Nanobody design against a bacterial Hpt domain

The target, a bacterial Hpt domain-containing protein: MTGDGLSSPVDLSYLQEYTDGDTEMIASLLDVFRETVSESLEVLKSAIQDPSMASWKSAAHKLKGAAGYVGATHMKALCDTAQNMDEGTLEEKQARFNEILYSYERVTLFLKERKL

The starting nanobody: QVQLQESGGGLVMTGGSLRLSCAVSGRTSSVFGSAWFRQAPGKEREFVSGMHVLERKTYSADSVKDRFTISRDKTKNTVYLQMNSLKPEDTAVYYCAASRSIDPDAVPDLGGYDYWGQGTQVTVSS

Predicted starting complex, target first:
């Protein structure tokens, strides 16, 4: 891929190790990953305008866990940063959401290119 | 869509051993957690031992962790419970359970299981 000086958005060896290379189970875990991230991103986005940090932290935690088991280390780190916010302005939350969304788009492209 | 069938229960003397089997069929690629629970007469169903695809270690209740071992044969789609050094207090109906949850922390949680077998009786005599 052009511009491949950046680290891979996904390390699939995590999933291969967990499943002993079971391609059907890998596909099932990736389906759950996409569903979890889709749902949690919607919650995180809605929580930008919520002065309470409870929904924000909960969604960030779920995103962090999902990113972890697919080996999306950069996405996981962004979600960890968001999870650890004890407070935030609308602008700060929007920035954290945008970078998480962008990292997920990179993950999605990577998986699509491998027919996963 | 997932079916579980236990076997291997029976009567055994104190100090003896049994191996329970749980044949798993159907959409097995969506099962991420497996566990054994047991229920003695008049008692609540309780966690015995479990495993999850996202964790290398297994989980066991304190009362059995030195005596019972959960394992899986992926080629046979079968989950086992090896029960050693059996005691009369191990007498119960043993249930196999399977979970679609990706959360390994829920392995000991009764509410985290989507599919259950019919149970197999284990009776340990003195």
């Amino acid at each position: 891929m052009t511009g491949d000086g950046l680290s891979s958005p996904v390390d699939l060896s995590y999933l291969q190790e967990y499943t002993d290379g079971d391609t059907e189970m890998i596909a099932s875990l990736l389906d759950v990953f996409r569903e979890t991230v889709s749902e949690s991103l919607e919650v995180l986005k809605s929580a930008i305008q919520d002065p309470s940090m409870a929904s924000w932290k909960s969604a960030a935690h779920k995103l962090k866990g999902a990113a972890g088991y697919v080996g999306a280390t950069h996405m996981k780190a962004l979600c960890d940063t968001a999870q650890n916010m004890d407070e935030g302005t609308l602008e700060e939350k929007q920035a954290r959401f945008n970078e998480i969304l962008y990292s997920y788009e990179r993950v999605t492209l990577f998986l699509k290119e491998r027919k996963l | 869509q997932v079916q579980l069938q236990e076997s291997g229960g029976g009567l055994v003397m104190t100090g003896g051993s049994l191996r329970l089997s749980c044949a798993v069929s159907g959409r097995t690629s969506s099962v991420f957690g497996s566990a054994w629970f047991r229920q003695a007469p008049g008692k609540e169903r309780e966690f015995v031992s479990g495993m999850h695809v996202l964790e290398r270690k297994t989980y066991s209740a304190d009362s059995v962790k030195d005596r019972f071992t959960i394992s899986r044969d992926k080629t046979k789609n079968t989950v086992y419970l090896q029960m050693n050094s059996l005691k009369p207090e191990d007498t119960a109906v043993y249930y196999c359970a399977a979970s679609r949850s990706i959360d390994p922390d829920a392995v000991p949680d009764l509410g985290g299981y989507d599919y259950w077998g019919q149970g197999t009786q284990v009776t340990v005599s003195s």

The site is a largely helical surface with hydrophobic side chains bordered by acidic ones. At the start, the nanobody's CDR1 lies against target Glu24, Met25, Ser28 and Leu29, its CDR2 reaches target Glu17, Tyr18, Thr19, Met25 and Tyr69, and its CDR3 meets target Val32 and Tyr69. Residues are numbered sequentially along each chain.

Every structure and binding outcome here is predicted by computation, not measured. Each design alters the incumbent, the best nanobody so far, and all changes are to the nanobody.

Problem: What do Ser29→Asp, Ser30→Leu and Phe32→Pro do together in CDR1?

Solution: They are expected to reduce affinity sharply and are dropped. Ser29 touched target Glu24 and made a backbone hydrogen bond with target Ser28, which Ser30 only grazed. Phe32 lay against target Met25, Ser28 and Leu29. No reliable pose emerges, perhaps because the ring is lost or an acid now faces a glutamate.

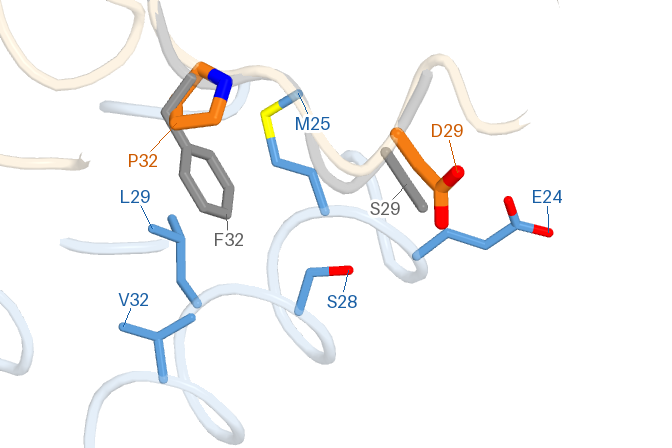
Ser29→Asp and Phe32→Pro laid onto the earlier pose near target Glu24, Met25, Ser28 and Leu29, with old side chains gray, new ones orange and target residues blue. The close-ups each come from a single predicted structure, whose polar contacts are dashed; the description keeps to bonds found in a majority of the models.

Problem: How does Leu54→Phe in CDR2 fare?

Solution: It underperforms in silico, so leucine stays. Leu54 rested against target Tyr18 and Tyr69, while the variant cannot be placed with confidence. A rigid ring may fit these tyrosines less well than a branched aliphatic chain.

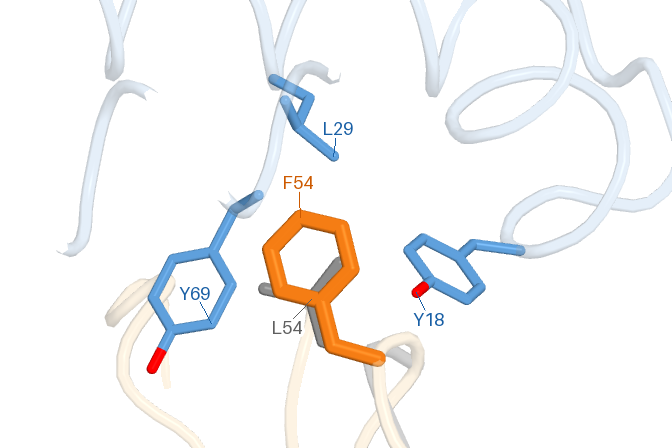
Leu54→Phe near target Tyr18, Leu29 and Tyr69.

Problem: What about Ser30→Lys in CDR1 with Val53→Ser and Arg56→Asn in CDR2?

Solution: The set is computed to be strongly unfavorable and is discarded. Ser30 contributed little contact, but Val53 touched target Thr19 and Met25, and Arg56 formed a salt bridge with target Glu17. The pose becomes uncertain, and lost hydrophobic surface or lost charge pairing could each be responsible.

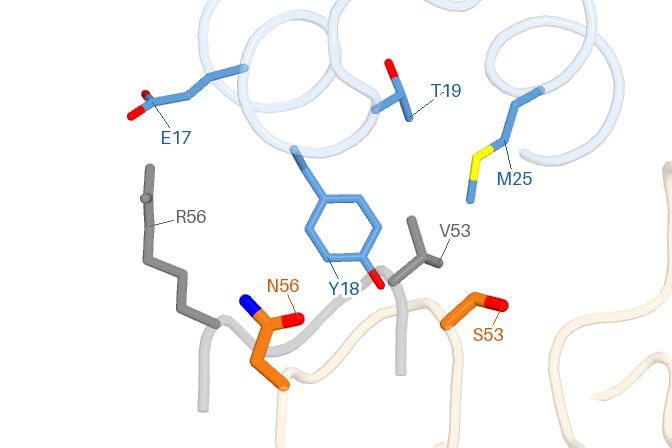
Val53→Ser and Arg56→Asn near target Glu17, Tyr18, Thr19 and Met25.

Problem: What is the effect of Ile102→Tyr in CDR3?

Solution: It is predicted to impair binding severely, and the incumbent stands. Isoleucine sat against target Val32 and Tyr69, whereas tyrosine yields no dependable pose. The spot probably selects for shape, and a long ring with a polar tip is a poor match.

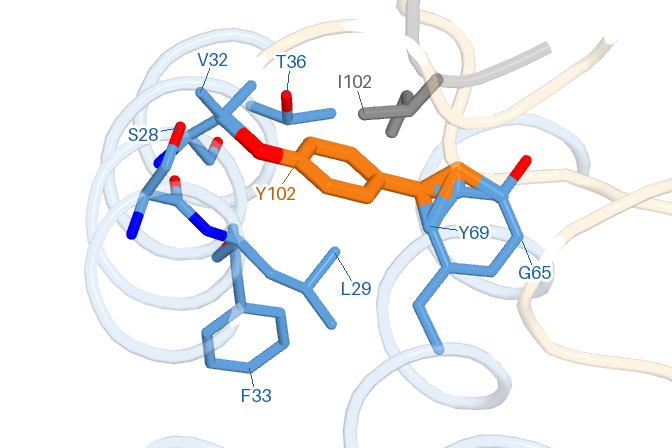
Ile102→Tyr near target Leu29, Val32, Phe33 and Tyr69.

Problem: How do Pro104→Lys, Ala106→Leu and Gly111→Arg in CDR3 compare?

Solution: This design outperforms the incumbent in silico and replaces it. None of these positions touches the target steadily before or after, so contacts do not explain the gain. Added positive charge may suit the acidic target, or the loop may settle differently, but no single change can be credited.

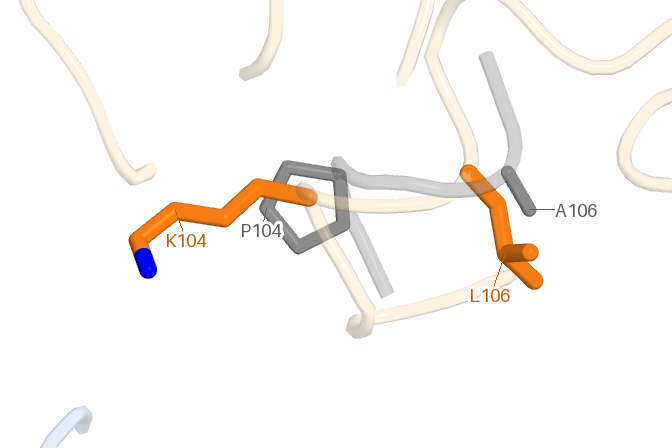
Pro104→Lys and Ala106→Leu, with no target residue close enough to draw.

Problem: What follows from Thr28→Ser and Phe32→Tyr in CDR1 with Arg56→Gln in CDR2?

Solution: A large loss of affinity is expected, and none is kept. Thr28 only brushed target Met25, Phe32 contacted target Ser28, Leu29 and Val32, and Arg56 paired with target Glu17. The variant has no trustworthy pose, possibly owing to a hydroxyl in a hydrophobic patch or the missing salt bridge.

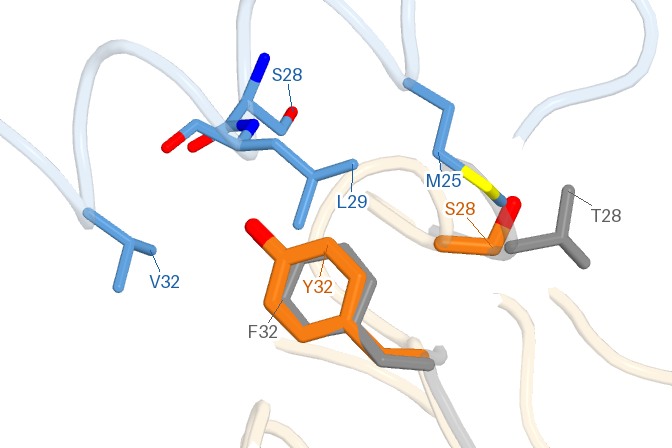
Phe32→Tyr and Thr28→Ser near target Met25, Ser28, Leu29 and Val32.

Problem: What does Asp109→Asn do in CDR3?

Solution: It is computed to be favorable and joins the incumbent. Neither side chain makes lasting contact with the target. The amide keeps roughly the same shape without the negative charge, which may ease long-range repulsion.

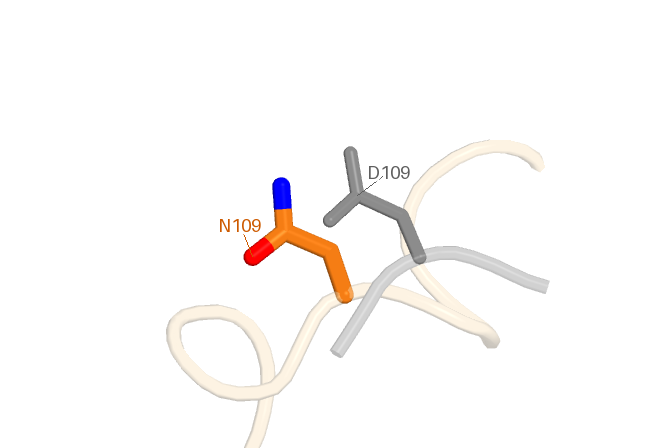
Asp109→Asn, with no target residue near enough to show.

Problem: How does Ser29→Arg in CDR1 fare with Val53→Trp and Leu54→Trp in CDR2?

Solution: The combination underperforms badly in silico and is set aside. Ser29 met target Glu24 and Ser28, Val53 met target Tyr18 and Met25, and Leu54 met target Tyr18 and Tyr69. With all of them enlarged, no convincing pose is found, which suggests crowding.

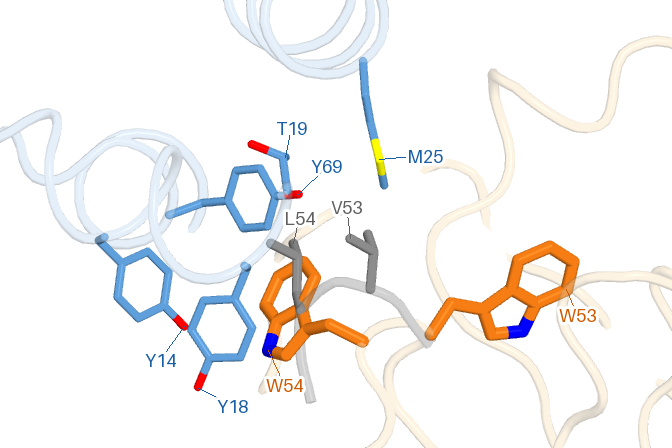
Leu54→Trp and Val53→Trp near target Tyr18, Thr19, Met25 and Tyr69.

Problem: What happens with Ser29→Ala in CDR1, Val53→Pro in CDR2 and Ile102→Leu in CDR3?

Solution: Binding is predicted to be greatly impaired, leaving the incumbent in place. The old residues touched target Glu24 and Ser28, Tyr18 and Met25, and Val32 and Tyr69, respectively, and the new ones cannot be positioned reliably. Proline restricts the backbone and leucine branches differently from isoleucine, but their effects cannot be separated here.

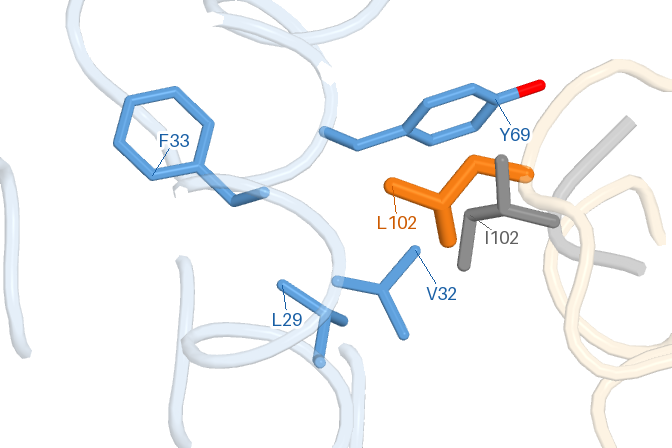
Ile102→Leu near target Leu29, Val32, Phe33 and Tyr69.

Problem: What comes of Gly33→Ala in CDR1 with His52→Asn and Val53→Ile in CDR2?

Solution: Together they are expected to enhance affinity, and all are carried forward. Asn52 hydrogen-bonds to target Tyr69, where histidine had no steady contact. Ile53 only skims target Met25, whereas valine leaned on both Met25 and Tyr18, and position 33 still makes no regular contact.

The pose also shifts. Nanobody Leu54 gains target Leu29, and nanobody Glu55 now rests on and hydrogen-bonds to target Tyr69. Nanobody Ser29, Arg56 and Lys74 give up, respectively, the backbone bond with target Ser28, the salt bridge to target Glu17 and packing against target Asp22. A better grip on Tyr69 plausibly outweighs these losses, though the credit belongs to the set.

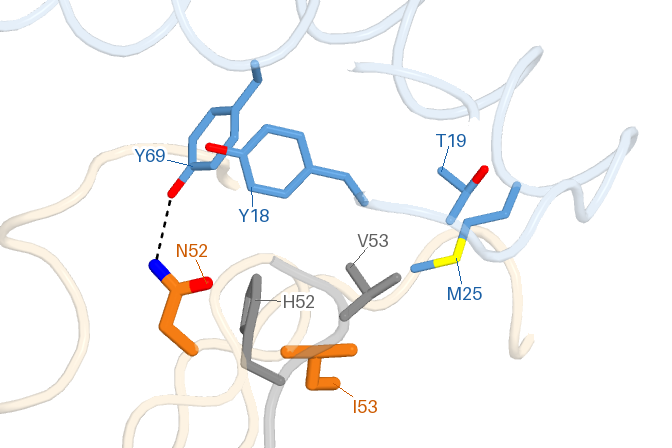
Val53→Ile and His52→Asn near target Tyr18, Thr19, Met25 and Tyr69.

Problem: What does Asp114→Gln do in CDR3?

Solution: It is predicted to improve binding and is adopted. Neither residue holds a contact with the target, and nanobody Lys104 loses a contact it has by now made with target Gly65. The contacts offer no explanation, although shedding negative charge again fits an electrostatic one.

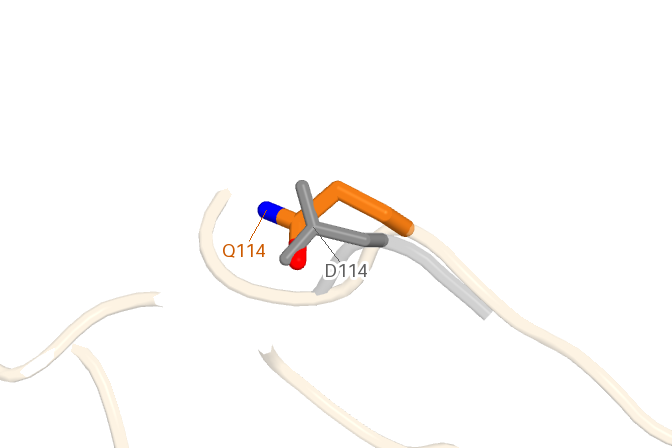
Asp114→Gln, with no target residue within drawing range.

Problem: How does Ile102→Val in CDR3 compare?

Solution: It is computed to be highly unfavorable, so isoleucine remains. Ile102 reaches target Leu29, Val32, Ala66 and Tyr69, while valine keeps only Val32 and Tyr69. Nanobody Ser30 and Asn52 lose their hydrogen bonds to target Ser28 and Tyr69, and nanobody Phe32 leaves target Met25. With tyrosine also disfavored, this position seems to need isoleucine's particular size and shape.

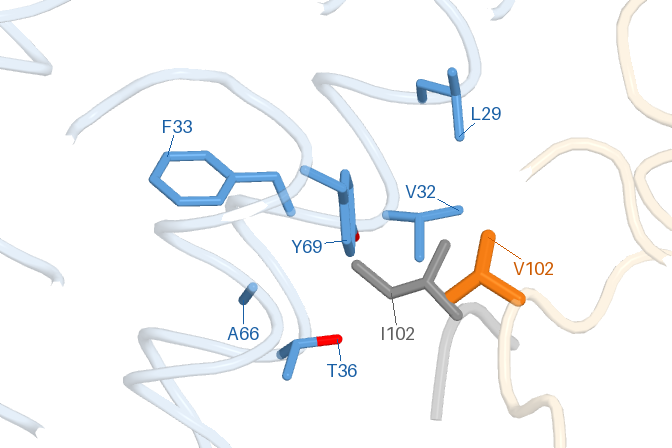
Ile102→Val near target Leu29, Val32, Ala66 and Tyr69.

Problem: What does Phe32→Tyr in CDR1 do alone?

Solution: It is expected to reduce affinity greatly and is rejected. Tyrosine keeps phenylalanine's contacts with target Met25, Leu29 and Val32, and trades packing on target Ser28 for hydrogen bonds to the backbone of Ser28 and Leu29. However, nanobody Glu55 loses its bond to target Tyr69, and nanobody Ile102 loses target Leu29. Accommodating the hydroxyl apparently costs more than its new bonds repay.

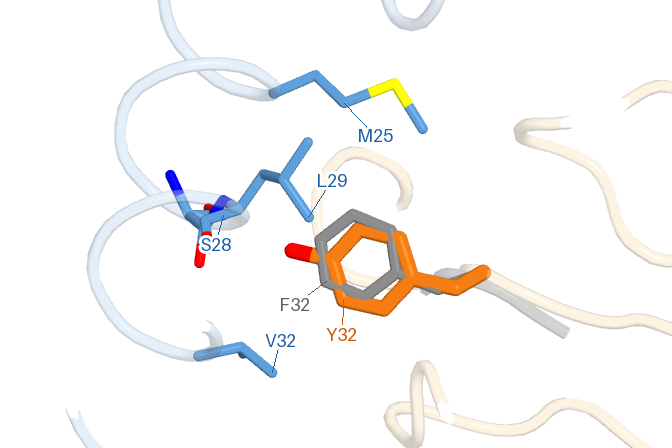
Phe32→Tyr near target Met25, Ser28, Leu29 and Val32.

Problem: What is the result of Glu55→Met in CDR2?

Solution: The design falls far short of the incumbent in silico and is not kept. Methionine still lies against target Tyr69 but lacks glutamate's hydrogen bond to it. That bond probably matters enough to justify an acid here, even on an acidic target.

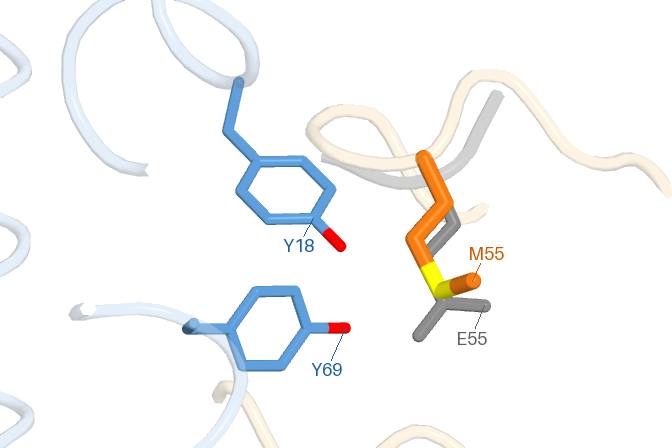
Glu55→Met near target Tyr18 and Tyr69.

Problem: And Phe32→Arg in CDR1?

Solution: It is predicted to impair binding heavily, so phenylalanine stays. The ring covered target Met25, Ser28, Leu29 and Val32, while arginine gives no credible pose. As with tyrosine, a polar group seems unwelcome on this mostly hydrophobic patch.

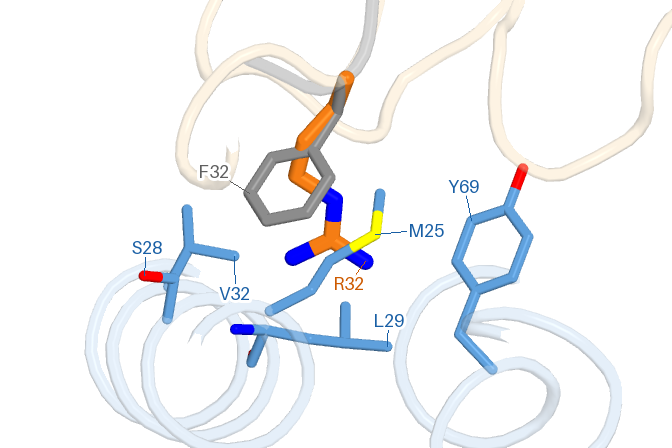
Phe32→Arg laid onto the earlier pose near target Met25, Ser28, Leu29 and Val32.

Problem: How does Leu54→Phe in CDR2 fare in the present incumbent?

Solution: It is computed to be very unfavorable and is dropped. Phenylalanine touches target Tyr18, Leu29 and Tyr69 just as leucine does, but nanobody Asn52 and Glu55 lose their hydrogen bonds to target Tyr69, and nanobody Ser30 loses its bond to target Ser28. The larger ring may push these partners out of alignment.

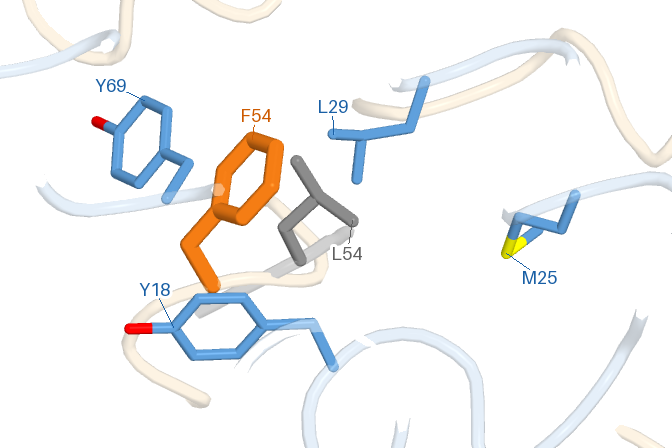
Leu54→Phe near target Tyr18, Met25, Leu29 and Tyr69.

Problem: What about Leu54→Thr in CDR2?

Solution: A steep drop in affinity is expected, and leucine is retained. Threonine leaves the pose unresolved. Shorter and more polar, it probably cannot fill the space among target Tyr18, Leu29 and Tyr69 that phenylalanine seems to overfill.

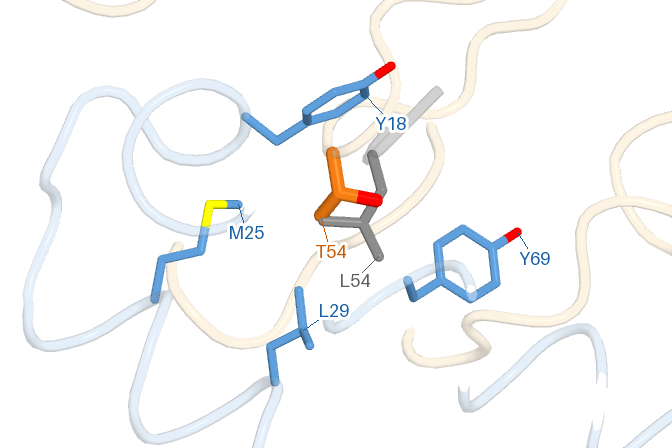
Leu54→Thr near target Tyr18, Met25, Leu29 and Tyr69.

The best design overall is the incumbent formed by Asp114→Gln, which also carries Gly33→Ala, His52→Asn, Val53→Ile, Pro104→Lys, Ala106→Leu, Asp109→Asn and Gly111→Arg. It far outperforms the start in silico, and its interface is modelled with confidence.

Its sequence: QVQLQESGGGLVMTGGSLRLSCAVSGRTSSVFASAWFRQAPGKEREFVSGMNILERKTYSADSVKDRFTISRDKTKNTVYLQMNSLKPEDTAVYYCAASRSIDKDLVPNLRGYQYWGQGTQVTVSS

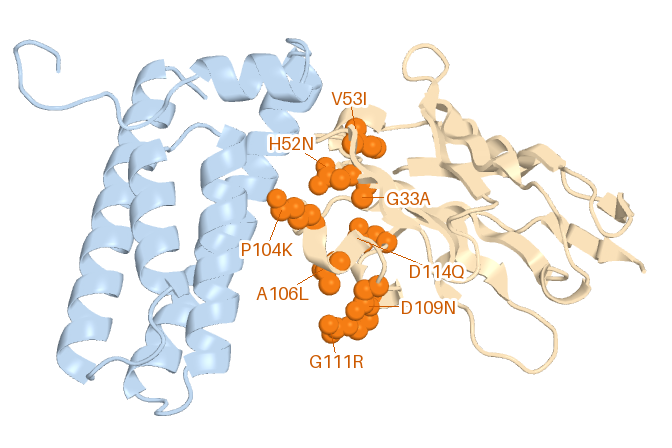
The final complex, with the target pale blue, the nanobody pale orange and side chains that differ from the start as orange spheres.

The predictions favor a closely fitted hydrophobic center. In the nanobody, this means phenylalanine at 32 against target Met25, Ser28, Leu29 and Val32, leucine at 54 against target Tyr18, Leu29 and Tyr69, and isoleucine at 102 against target Leu29, Val32, Ala66 and Tyr69.

Around that center, the favored design hydrogen-bonds to target Tyr69 through Asn52 and Glu55, to target Ser28 through Ser30 and to target His61 through Asp105. Its salt bridges join Arg56 and Lys74 to target Asp20, Arg100 to target Glu35, and Asp103 to target Lys62. Of these polar residues, only Glu55 is tested alone. At CDR3 positions 109 and 114, away from the contact surface, neutral amides are preferred to aspartate.

The predictions advise against polar groups at nanobody position 32, larger or smaller side chains at 54 and 102, and changes that sacrifice the hydrogen bonds to target Tyr69.